Interviewer: The binder covers a patch of loops and helix, mixing hydrophobic and positively charged side chains, on a polymerase/histidinol phosphatase N-terminal domain-containing protein from Anaerolineae.

The target sequence: MKDNSRTIKAEFHCHTVCSPDSSNQLRPLIHTAHERGLSRLAITDHNKIGCALKAKEIDPELIVVGEEILTTGGELLAYYLSEEIPARLSPMETIERLKKQGAFIAVPHPFDIRRHGWKMDVLLEILPHVDALEVFNARCLRGGLNDRALAFAQEKGMRMQAGSDAHSLVELGLAMVELPAFDNPDELRAALEAGQISGRLLSPWDHLKASASIAFGKVISRK

The starting 86-residue minibinder: DDDDDDDDDDDLDEMLDFLRYRYNFLRESFEAVILWLREELKKTKNPKYVKLIRKLIKFLKKLFSKPQKKYNKIYRAIKRRKEKRR

In silico complex, binder last:
């Protein structure tokens, strides 16, 4: 049983070298997470869980195995996966497979259409089937997208979370949730009810630096 | 039954996803800087800085056009390979 009077800091949205657009190596990422006071780090690579699984082996207490999944309707975040979900399934088929694993399901950057956000009619259809909304994403280019997500989550009574969407190490922890400790999806659902979100947007120059880092770094995709 | 064709289609889809994520990431970075420069343009009245900011925006748009053309070329080539394998 967790001591709910204590809180921890958690990052719910970050990428590694298993994502085409990130250079984050696992051990430096884990080291950085500890330096920044994170007690939980969800690794949510694009449509892959392999790096999350390896990171979990390295640091089982820190790492939550997750995935950022591209569906035909928009992106989903998921936590506590044992099986990878492929890209390009329908939203409901993706959700059904995630529920069969008992995964926690969130909607990242829901109104950021340029980054696979959701049309309202489809978002409303899936909303009863997901656990939380990402109301702050540090990579949103305009704060208005985050404001809209927050207002929507409040209107619908949804659990709220935040993430840096880190693709480089400097980004890790730009957005955090401070919440009671959790070790499974049900505890996470409960812990988020007491969650406190903090965050700041990534600067335009750090966006460019991250892209330059990918262009000059060699990222070897595993096969 | 040997399923090389299905495996090859999955490889091409993974290659398309890889390219799309990298291209979109680069595009997002250019858009972040251009957006910031447009907000700075609204704030400044100094004619020297107005000219500089407009030149920087124009330069960034021109600079991004090269990877955009490269992405489109590769994307079309992969789509043609998928069509031939059907």

What holds them together?

Designer: The binder's first helix lies across that patch. All structures and binding outcomes here are computed predictions, with nothing measured experimentally. Each variant builds on the working design, the best so far, and is compared with it.

Interviewer: What does F25Y do?

Designer: Predicted binding is weaker. The binder's Phe25 nestles among the target's Asp21, Arg139, His167, Ala210, Ser211 and Ile214. Tyrosine keeps most of these and hydrogen bonds to target Arg139 and Glu171, but packing farther along the helix is lost, which may outweigh the new bonds.

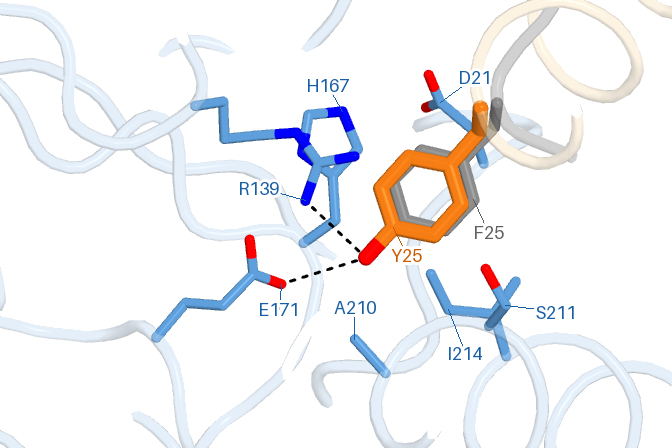
F25Y, with the old side chain gray, the new one orange, and target residues including Arg139 and Glu171 blue. The close-ups each come from a single predicted structure, whose polar contacts are dashed; the description keeps to bonds found in a majority of the models.

Interviewer: And F18L, E31W and W36Y?

Designer: Together they are predicted to be neutral. Leucine still meets target Pro20, while position 31 gives up its salt bridge to target Arg114 and position 36 loses target Trp205. Neither contact seems indispensable.

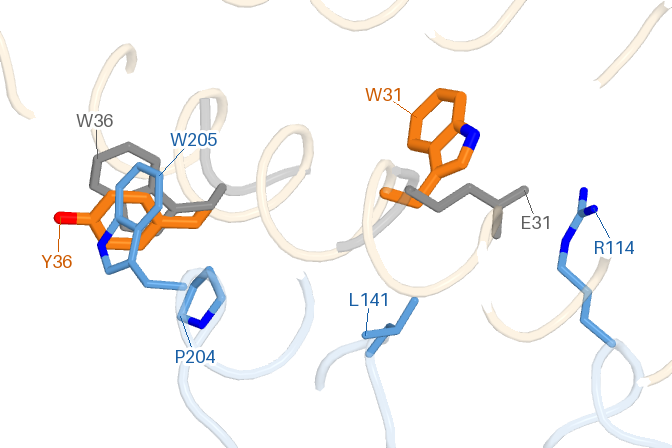
W36Y and E31W beside target Arg114, Leu141, Pro204 and Trp205.

Interviewer: What about R20L, F25W and L26N?

Designer: Predicted affinity decreases sharply. The binder can no longer be placed reliably, so there are no new contacts to interpret. Tryptophan may overfill Phe25's site, but the other changes could also be responsible.

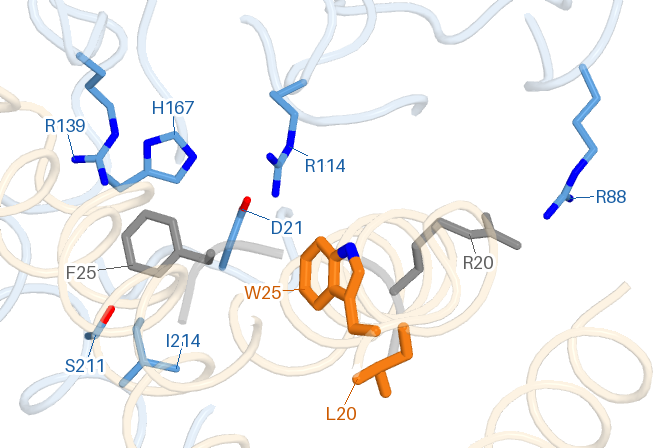
F25W and R20L laid onto the earlier pose, near target Asp21, Arg88 and Arg139.

Interviewer: How do R22M, E28W and E31W fare?

Designer: Predicted binding is much weaker. The binder loses a hydrogen bond to target Pro20 and salt bridges to target Arg114, Arg115 and Arg139. Its new Trp28 settles against target His207 and the pose shifts, suggesting that the added bulk needs a different fit.

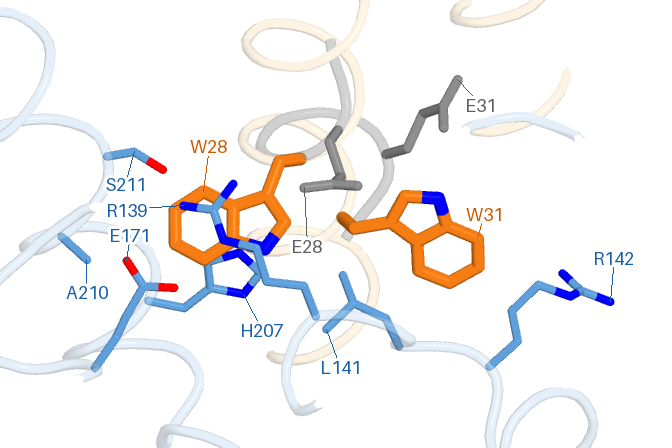
E28W and E31W with target Arg139, Leu141 and His207.

Interviewer: And Y21R?

Designer: It is predicted to be deleterious. Arginine retains tyrosine's packing against target Pro20 and His46, but hydrogen bonds to His46 instead of Asn47. Contacts with target Pro204, Trp205 and Leu208 also thin out, so the ring may help seat the whole helix.

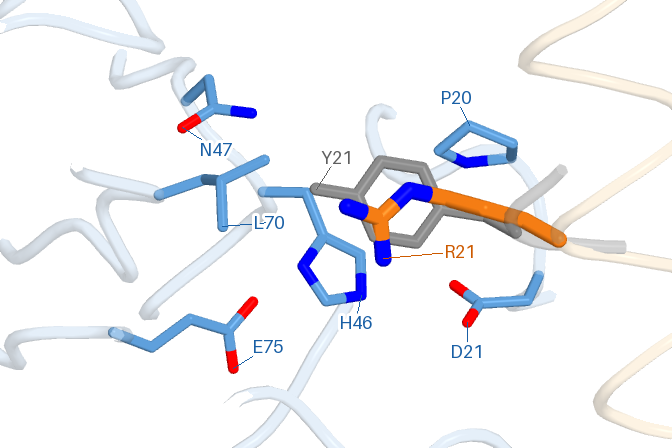
Y21R among target Pro20, Asp21, His46 and Asn47.

Interviewer: What happens with L35M?

Designer: Predicted affinity is about unchanged. Both hydrophobic side chains rest against target Leu141 and Arg142, and the working design keeps leucine.

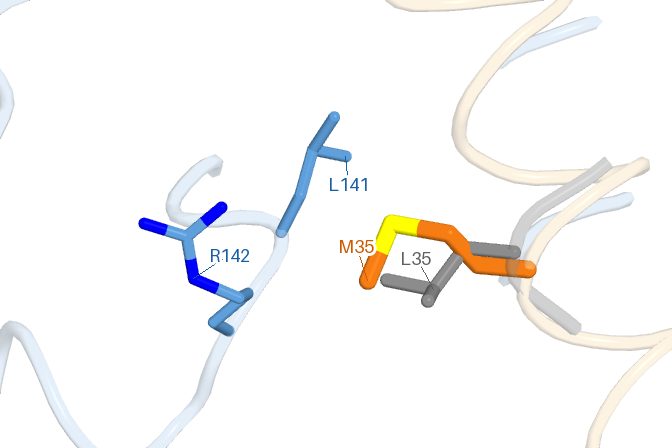
L35M beside target Leu141 and Arg142.

Interviewer: What of D13E, F18W and V33K?

Designer: Predicted binding is far weaker, with no dependable placement of the binder. Its Val33 normally sits against target Pro204, Trp205 and Leu208. A charged lysine plausibly suits that nonpolar patch poorly, though its effect is not isolated.

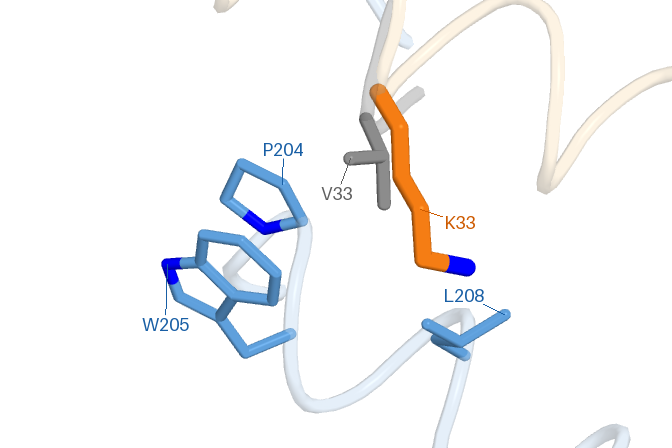
V33K laid onto the earlier pose, by target Pro204, Trp205 and Leu208.

Interviewer: And E14Y, R22Y and E28R?

Designer: These are predicted to be strongly deleterious. The tyrosines forfeit a salt bridge to target Lys48 and the hydrogen bond to target Pro20. The binder's Arg28 pairs with target Asp112 but lies beside positive Arg115, formerly the glutamate's partner. Poorer charge matching probably contributes.

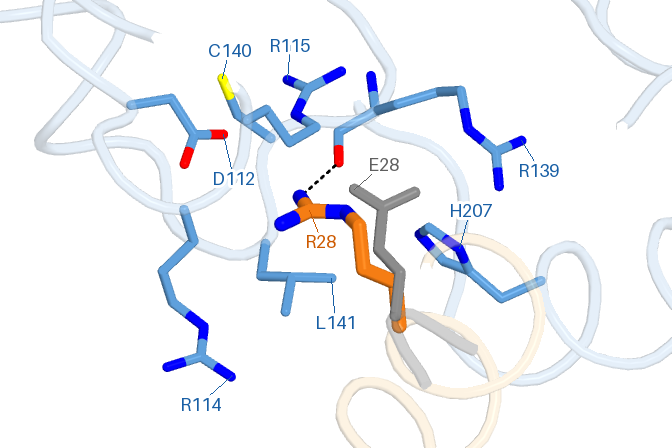
E28R near target Asp112, Arg115 and Arg139.

Interviewer: How about R22Y, L26I and A32G?

Designer: Predicted affinity decreases greatly. Position 22 again loses its bond to target Pro20, isoleucine finds no lasting partner, and glycine gives up alanine's packing against target Pro204 and His207. Any of these could contribute.

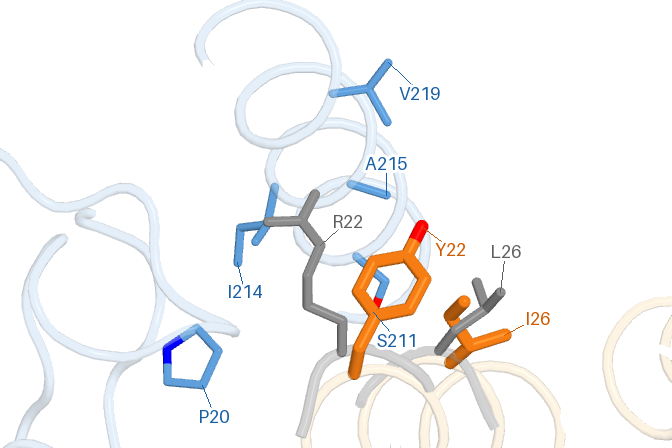
R22Y and L26I with target Pro20, Ser211 and Ala215.

Interviewer: What do F18N, F25S and W36H do?

Designer: Predicted binding is stronger, and this variant replaces the starting sequence as the working design. Asparagine and histidine preserve the packing against target Pro20, Pro204 and Trp205, while serine largely vacates Phe25's site. The binder's Asp17 gains contact with target Leu70, and its Tyr21 switches its hydrogen bond from target Asn47 to Glu75, though its Glu28 loses the salt bridge to target Arg139. Smaller side chains may let the helix settle differently, but no single change can take the credit.

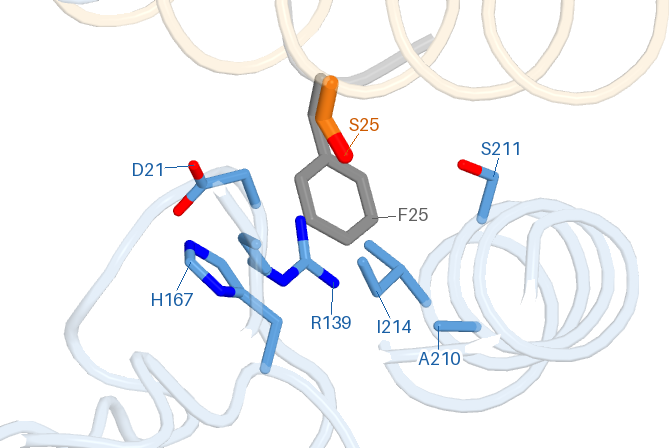
F25S amid target Asp21, Arg139, His167 and Ser211.

Interviewer: And D17T?

Designer: It is predicted to be neutral, so aspartate stays. Threonine only grazes target Leu70 and Arg88, losing the salt bridge to the latter. The contacts don't explain why that costs so little.

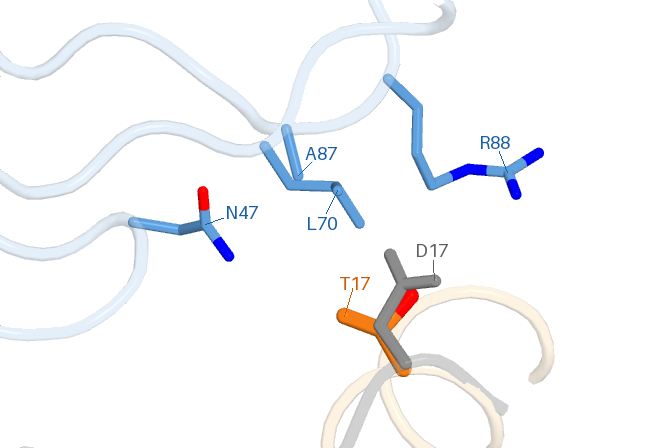
D17T near target Asn47, Leu70 and Arg88.

Interviewer: What about S29G?

Designer: Predicted affinity increases, and glycine joins the working design. Serine's hydrogen bonds to target His207 and Ser211 disappear, but the binder's Ala32 now meets His207 and its Glu28 meets target Leu141. Glycine usually destabilizes helices, yet here removing the side chain may allow a closer fit.

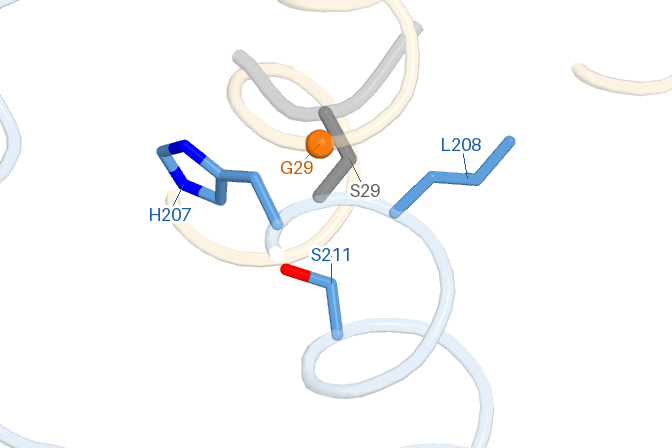
S29G facing target His207, Leu208 and Ser211.

Interviewer: How do S25Y, F30S and L35V fare?

Designer: Predicted binding is much weaker. Tyrosine refills Phe25's old site, but serine loses the binder's Phe30 packing against target Leu208, and valine makes no consistent contact. As with F25Y, filling that site with tyrosine accompanies a loss, although here the causes cannot be separated.

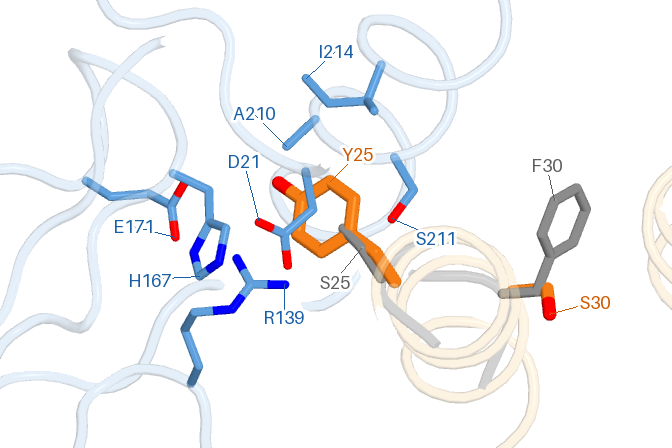
S25Y and F30S with target Asp21, Arg139 and Ile214.

Interviewer: And D13E, L35N and L60P?

Designer: Predicted affinity decreases. Glutamate adds a salt bridge to target Arg88, and asparagine, like leucine, only brushes target Leu141. Proline loses a faint contact with target Leu208 and may disrupt the binder's second helix, perhaps outweighing the new bridge.

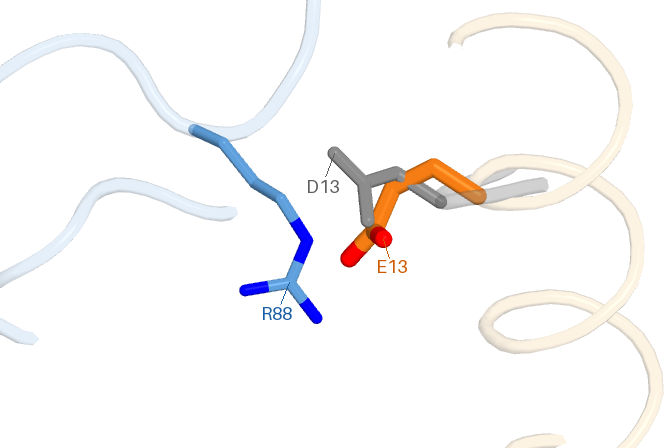
D13E beside target Arg88.

Interviewer: What comes of D13F, Y21T and G29L?

Designer: The combination is predicted to be severely deleterious, and no trustworthy binding arrangement emerges. Threonine is probably too short to replace tyrosine against target His46 and Glu75, and leucine may crowd the target helix that glycine skims.

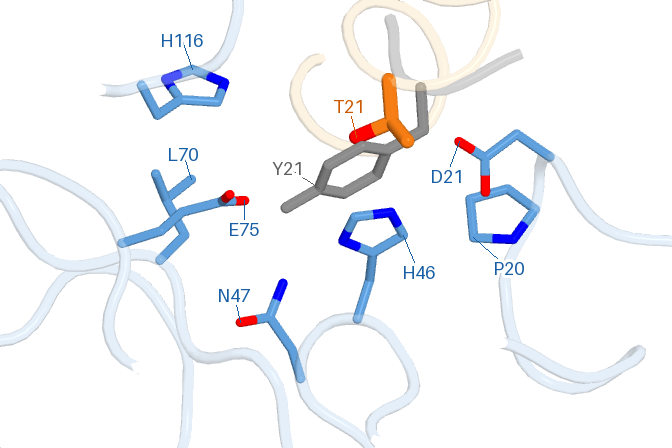
Y21T laid onto the earlier pose, near target Pro20, His46 and Glu75.

Interviewer: Which design comes out best?

Designer: The one carrying F18N, F25S, S29G and W36H, with stronger predicted binding than the start and a confidently modelled interface.

Its sequence: DDDDDDDDDDDLDEMLDNLRYRYNSLREGFEAVILHLREELKKTKNPKYVKLIRKLIKFLKKLFSKPQKKYNKIYRAIKRRKEKRR

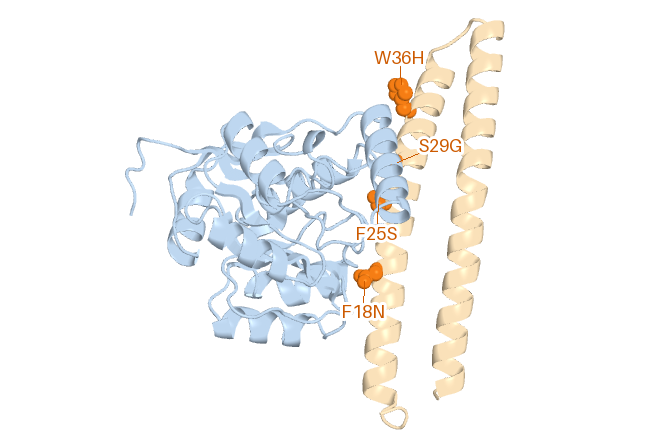
The final complex, with the target pale blue, the binder pale orange and the changed side chains as orange spheres.

Interviewer: So what does this target want from a binder?

Designer: The predictions favor a helix anchored in two places. Tyr21 lays its ring against target Pro20 and His46 and hydrogen bonds to Glu75. The binder's nonpolar Phe30, Ala32 and Val33 cover the target helix from Pro204 to Leu208. Between these anchors, small residues are favored: glycine at 29 and, at least alongside Asn18 and His36, serine at 25.

Acidic residues at binder positions 14, 17, 28 and 31 face target Lys48, Arg88, Arg115 and Arg114, though the bridges from 17 and 31 appear dispensable. The predictions argue against replacing Tyr21 or putting tyrosine at 25. Less certainly, since these changes come in groups, they discourage replacing Arg22 or Glu28, adding bulk at 29, placing charge at 33 or putting proline in a helix. On this surface, how the whole helix sits seems to matter more than extra hydrogen bonds.